# Antibody substitutions against a putative nucleotidyltransferase

A tyrosine on one of the target's helices lay where CDR-H2 and CDR-H3 of the starting antibody met. The target was a putative nucleotidyltransferase from Pseudomonadota, and the binder was an Fv, made of VH and VL domains. All structures and binding effects here were predicted, and none was measured.

Target: MRPSIALQQHRDRIREIALSHRVTDVRVFGSVLRGEDREGSDLDLLVDPTSETTYFDLGGIQYELSELLGLRVDVLTPGSLPERFKQKVLDEAQRV

Starting Fv: VH: QVQLQESGAGLVKPSETLSLTCGVAGGSISDFAWSWIRQPPGKGLEWIGEILHDGYANYNPSLKSRVTISVDTSKSQFSLKLSSVTAADTAVYYCARKDIDVYSIGYLTYWGQGTLVTVSS VL: DIQMTQSPSILSASVGDRVTITCRASQSGYFYLAWYQQKPGKAPTLVIYDVDKLQSGVPSRFSGTESGTEFTLTISSLQPDDFATYYCQQNRPTRSTFGQGTKLEIK

Folding the sequences together gives this model.
Amino acid sequence: MRPSIALQQHRDRIREIALSHRVTDVRVFGSVLRGEDREGSDLDLLVDPTSETTYFDLGGIQYELSELLGLRVDVLTPGSLPERFKQKVLDEAQRV
Amino acid sequence: QVQLQESGAGLVKPSETLSLTCGVAGGSISDFAWSWIRQPPGKGLEWIGEILHDGYANYNPSLKSRVTISVDTSKSQFSLKLSSVTAADTAVYYCARKDIDVYSIGYLTYWGQGTLVTVSS
Amino acid sequence: DIQMTQSPSILSASVGDRVTITCRASQSGYFYLAWYQQKPGKAPTLVIYDVDKLQSGVPSRFSGTESGTEFTLTISSLQPDDFATYYCQQNRPTRSTFGQGTKLEIK
């Protein structure tokens, strides 16, 4: 299943699972936004952490969504974005 | 300034557990991720996994079922256990510090000198 | 998983040569890319981080570039100290992959 299709079919559930962890927002970025995703592509998510957020929250979101969707989910924060992509991703990311 | 040193048994029998400790000197174990990398003799580098000071760990999927990494912040140490070893696990094992800035810039800036672990009957 | 394929496997060159080493990612993605140098019997050392940034203490003759999924390490004028094995590394917060290495040998 293409990540863009999985996102369309499960948008509310993706948002619910992500926000059940200590994050304040969940956005999508990358190939899904441009319709360039293929079967086997990752779903790339951007979450906004709080001062209480740990990597257990980020790993939990990744695991639970991967199990729900049957595809690879990568979860990043603004602080974990590579410098060469940071501004582009922050500008393009859209709320789930 | 920061120094990492691997320690542990250099010879492990097949089917047993490989166990290594990395001591961290000259710096805090907090605010970084701590990695294990291995290199079979004459071969390339293979990332094993990493752990943050809060205990969150990530593992190479090909090794995930056999590997555990742990951290002891009070001793400034982190460790590797690899279960059910075979001759294919013979390698030089390195510990390294992964410099992270605000969650993760992932580069291995300080490495231990490496320790050879041989899996042999 | 993103696989990193280096070429060439072995590169023979002379002091003063300009050399390039290439690392190709199996797919595009939002990942960190680094280059490491390893001399025989020694641990690797970081040379280039985030594609094109020199690590502290690395000579300016080293540089890095990217084009699509291809990443290049260039040494503009080889010195005796530069003969070593070079590895690229793709890195994400939760996983990492090294290229298989390029051995740079004296001709």

Numbering runs sequentially along each chain, without an antibody scheme. The tyrosine, target Y55, touched VH L52 and Y103. VL reached a hydrophobic patch at target F29, F85 and V89, and an acidic cluster at D42, D44 and D74. Each trial was built on and compared with the template, the best design so far.

## Trial 1: VH S to T at position 104, VL Y to L at position 30

By the model, this pair was far less likely to bind. VL Y30 in CDR-L1 had covered the hydrophobic patch and hydrogen-bonded to target E92, while VH S104 in CDR-H3 had only grazed the surface. Losing the ring was a plausible cause, but the variant could not be placed reliably, and neither substitution was tested alone.

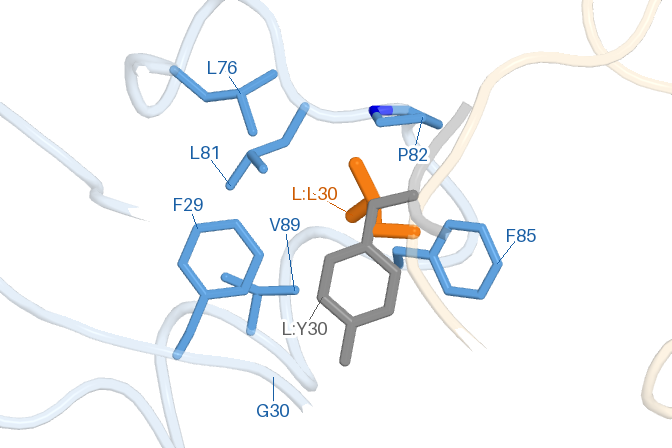
VL Y30 (gray) replaced by leucine (orange), near target F29, F85 and V89 (blue). The close-ups each come from a single predicted structure, whose polar contacts are dashed; the text counts only contacts that most of the models share.

## Trial 2: VH D to N at position 54

This substitution made predicted binding far more likely and entered the template. In CDR-H2, both side chains only brushed target F56, so removing a charge beside that ring may have helped. Elsewhere, VH Y56 gained contact with target G60, VH V102 with L58, and VL T94 with Q62, although VL D1 lost its salt bridge to R72.

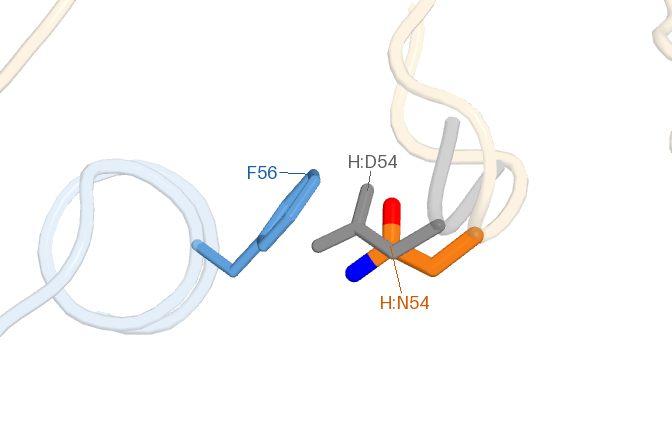
VH N54 replacing D54 beside target F56, with the old binder overlaid on the new pose.

## Trial 3: VL Y to S at position 30, VL P to T at position 93

The model rated this variant less likely to bind. Serine hardly reached the patch that tyrosine had covered. In CDR-L3, threonine exchanged proline's packing against target D74 and L76 for hydrogen bonds to Q62 and D74. Either loss of packing could have been responsible.

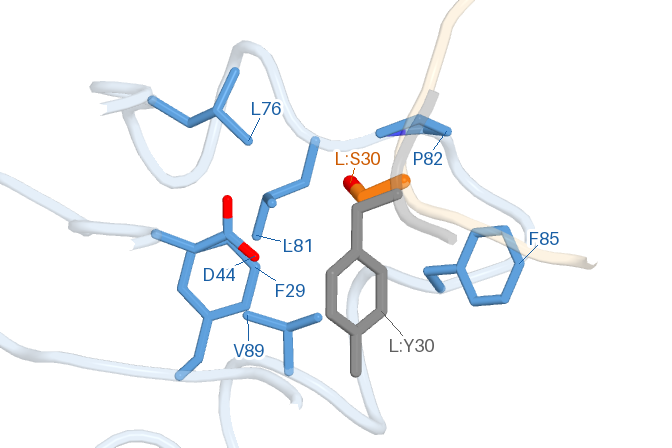
VL S30 replacing Y30, near target F29, F85 and V89.

## Trial 4: VH V to N at position 102

Binding became less likely in the model. This CDR-H3 valine had rested against target T53, T54 and L58, with a backbone hydrogen bond to T77. Asparagine instead contacted target G79 and S80, suggesting that a polar amide suited the original niche poorly.

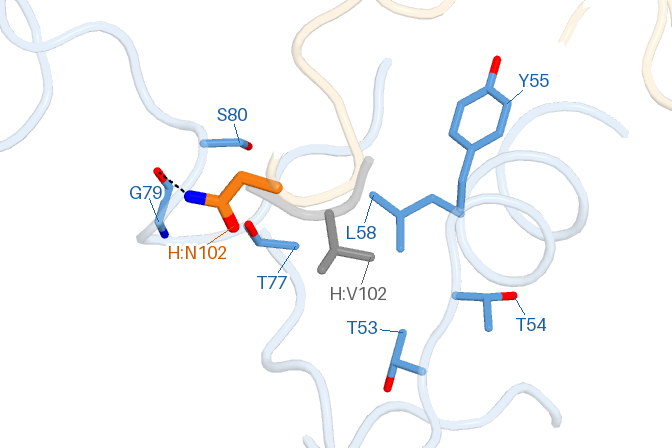
VH N102 replacing V102, among target T53, L58, T77 and G79.

## Trial 5: VH N to W at position 54, VL T to R at position 94

Together, these made predicted binding far less likely. Tryptophan added packing against target Y55 and F56. In CDR-L3, however, arginine gave up threonine's hydrogen bonds to target R72 and D74 and brought a positive charge near R72. Repulsion may have contributed, though tryptophan's bulk could not be excluded.

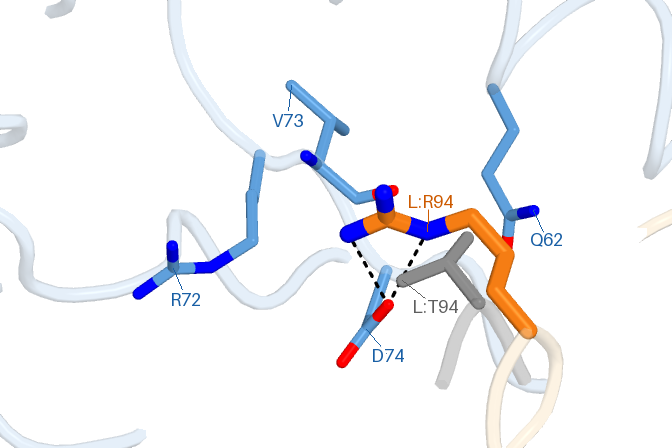
VL R94 replacing T94, beside target Q62, R72 and D74.

## Trial 6: VH S to R at position 30, VH N to F at position 58

This pair was more likely to bind, by the model, and both substitutions were carried forward. VH F58 in CDR-H2 lay against target Q62 and Y63, whereas asparagine had made no lasting contact. VH Y56 also gained a hydrogen bond to target E64. VH R30 in CDR-H1 held no stable contact, making the ring the likelier, though unproven, contributor.

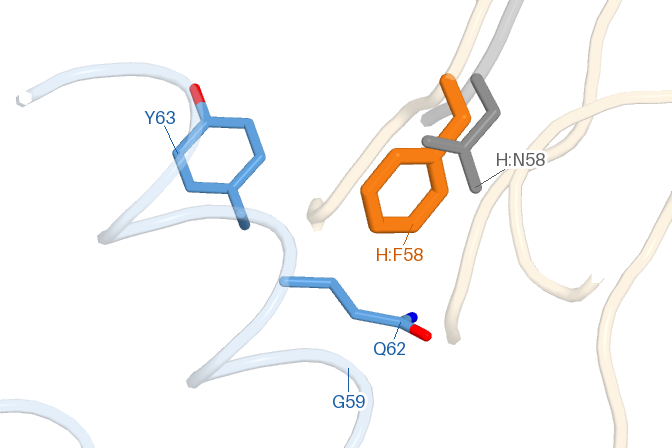
VH F58 replacing N58, beside target G59, Q62 and Y63.

## Trial 7: VL Y to K at position 30, VL F to D at position 31

The computed chance of binding fell. Lysine formed salt bridges with the acidic cluster but left the hydrophobic patch, and the backbone hydrogen bond from VL position 31 to target R84 disappeared. The new charge pairs apparently did not repay those losses.

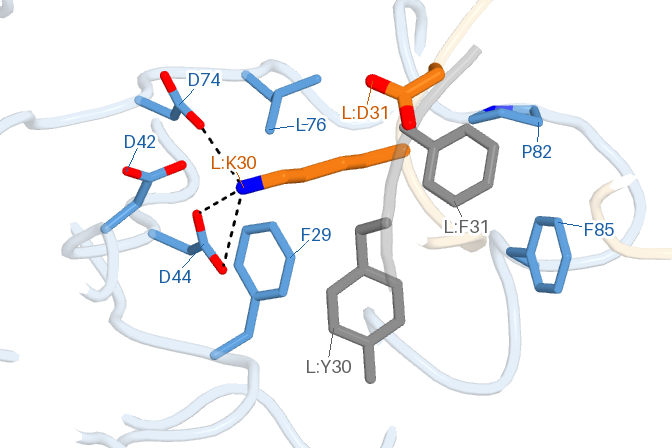
VL K30 and D31 replacing Y30 and F31, near target D42, D44, D74 and P82.

## Trial 8: VL Y to N at position 30, VL Y to F at position 32

These CDR-L1 substitutions left the design less likely to bind, by the model. Asparagine still touched target F29 and F85 but lost G30, V89 and E92. Phenylalanine packed along target S80 to P82, without the hydroxyl that had bonded to the S80 backbone. Reduced coverage of the hydrophobic patch was again a possible cause.

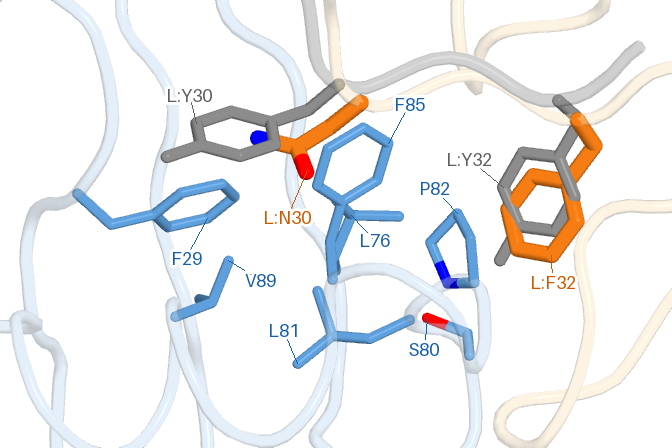
VL N30 and F32 replacing tyrosines, near target F29, P82 and F85.

## Trial 9: VL Y to N at position 32

Predicted binding was about as likely as before, and the template stayed. Asparagine lost the hydrogen bond to target S80 and scarcely reached P82, while VL Y30 lost its bond to target E92. These contacts seemed dispensable, pointing toward position 30 in the previous trial.

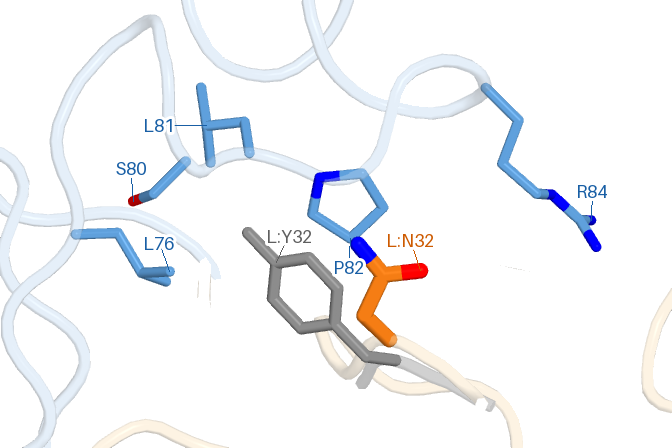
VL N32 replacing Y32, beside target S80, L81 and P82.

## Trial 10: VH L to W at position 52, VH Y to Q at position 59

The model found this CDR-H2 pair far less likely to bind. Tryptophan extended leucine's contact with target Y55 to F56 and G59, and glutamine lost only a glancing contact with R72. The contacts did not explain so large a drop.

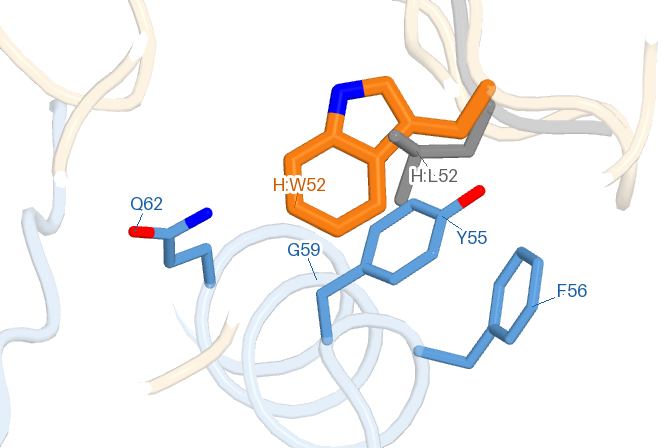
VH W52 replacing L52, against target Y55, F56 and G59.

## Trial 11: VL Y to R at position 32, VL R to T at position 92

The modelled likelihood of binding was essentially unchanged, and neither substitution was kept. In CDR-L3, threonine traded arginine's salt bridges with the acidic cluster for a hydrogen bond to target R72. VL R32 bonded to the target backbone at G79, S80 and L81, which may have compensated.

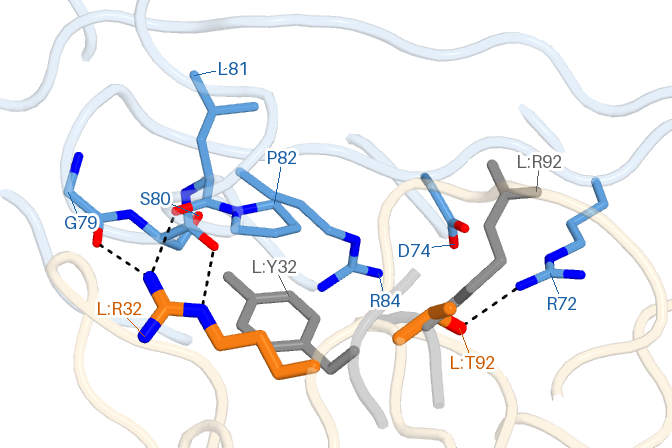
VL R32 and T92 replacing Y32 and R92, near target R72, D74 and S80.

## Trial 12: VL P to T at position 93

Tried alone, this substitution made binding less likely, by the model. Threonine touched target Q62 in place of D74 and L76, and neighbouring VL T94 lost its backbone hydrogen bond to D74. Proline's rigid ring probably helped hold CDR-L3 in shape.

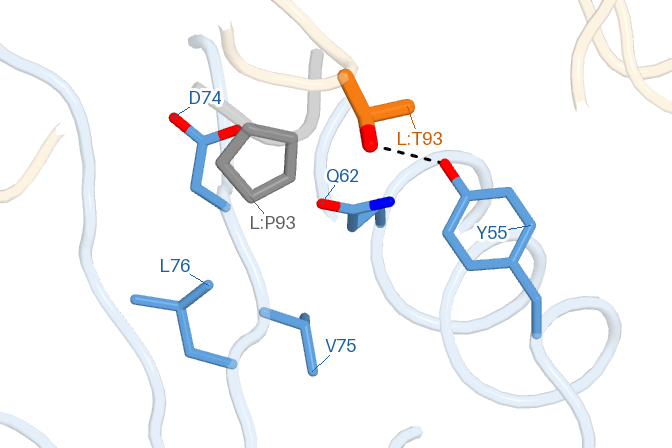
VL T93 replacing P93, near target Q62, D74 and L76.

## Trial 13: VH A to I at position 57, VL R to H at position 92

This variant was predicted to be far less likely to bind. In CDR-H2, isoleucine merely skimmed target Y63, as alanine had. Histidine lost the salt bridges to the acidic cluster, and VL T94 lost its backbone bond to target D74. Trial 11 had tolerated losing those bridges, so missing compensation or the bulkier isoleucine may have mattered here.

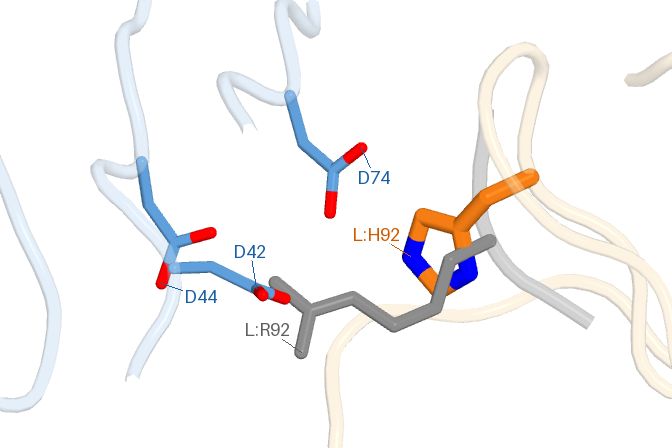
VL H92 replacing R92, near target D42, D44 and D74.

## Trial 14: VH Y to N at position 56

The model judged binding less likely. This CDR-H2 tyrosine had lain across target G59, G60 and Y63 and hydrogen-bonded to E64, while asparagine retained only Y63. Glycines leave a helix face open, which probably suited a broad ring.

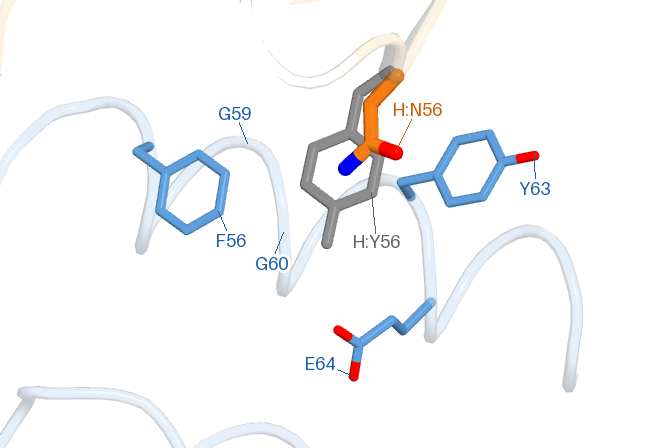
VH N56 replacing Y56, beside target G59, G60, Y63 and E64.

## Trial 15: VH H to A at position 53, VH Y to N at position 103

By the model, this design was more likely to bind, and it became the template. Alanine in CDR-H2 preserved histidine's contact with target F56. In CDR-H3, tyrosine had only grazed target G79 and S80, whereas asparagine settled against G79 and hydrogen-bonded to T77. A compact polar group may have fitted better, but either substitution could have contributed.

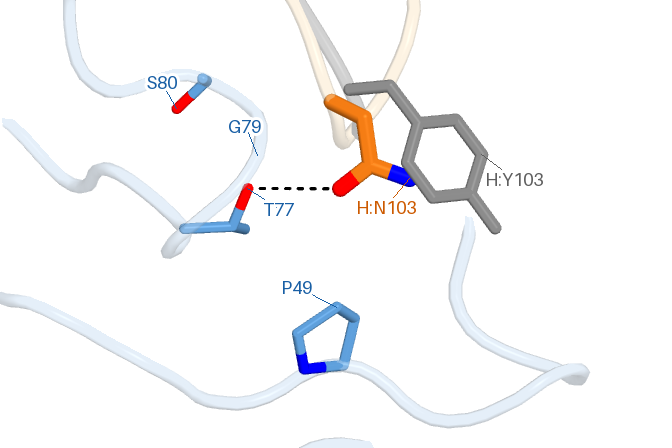
VH N103 replacing Y103, near target T77, G79 and S80.

## Trial 16: VH F to L at position 58, VL G to Q at position 29

Predicted binding became less likely. Leucine lost the ring's packing against target G59, Q62 and Y63, and glutamine in CDR-L1 lost glycine's faint contacts with R84 and F85. This fitted a preference for an aromatic at VH position 58 without isolating it.

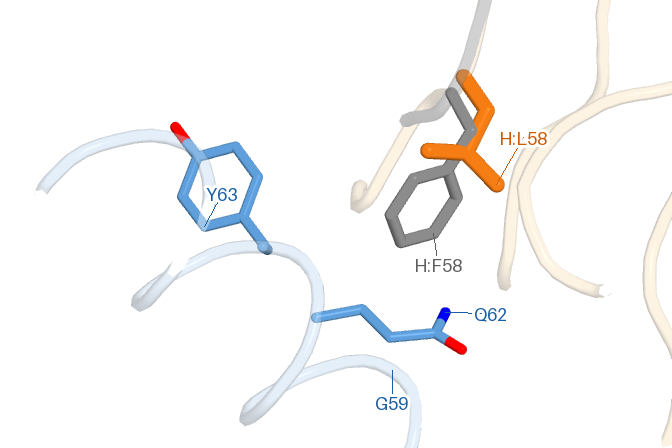
VH L58 replacing F58, near target G59, Q62 and Y63.

## The best design

The trial 15 design ranked highest and was far more likely to bind than the start, by the model, with a confidently predicted interface. It carried VH R30, A53, N54, F58 and N103, with VL unchanged.

Final Fv: VH: QVQLQESGAGLVKPSETLSLTCGVAGGSIRDFAWSWIRQPPGKGLEWIGEILANGYAFYNPSLKSRVTISVDTSKSQFSLKLSSVTAADTAVYYCARKDIDVNSIGYLTYWGQGTLVTVSS VL: DIQMTQSPSILSASVGDRVTITCRASQSGYFYLAWYQQKPGKAPTLVIYDVDKLQSGVPSRFSGTESGTEFTLTISSLQPDDFATYYCQQNRPTRSTFGQGTKLEIK

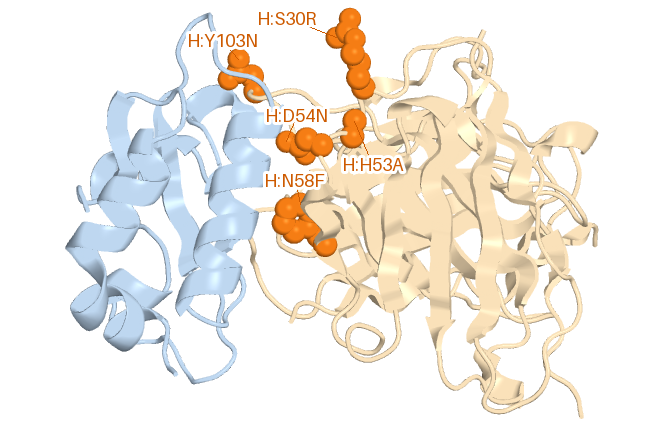
The final complex, with the target pale blue, the binder pale orange and side chains differing from the start as orange spheres.

## What this target wanted

Along the target helix from Y55 to E64, the predictions favored aromatics at VH 56 and 58, with neutral asparagine over aspartate at VH 54. In CDR-H3, they favored nonpolar V102 against target L58 and, in combination with VH A53, a small polar N103 beside target T77.

In VL, the predictions favored Y30 on the hydrophobic patch, rigid P93 against target L76, and hydrogen-bonding T94 beside target D74. VL position 32 tolerated change, while R92 was replaced without cost only alongside R32.

The choices to avoid were nonaromatic residues at VL 30, histidine at VL 92, positive charge at VL 94, and tryptophan at VH 52 or 54, although each was tested only in a pair. New contacts often failed to improve predicted binding when they displaced existing packing.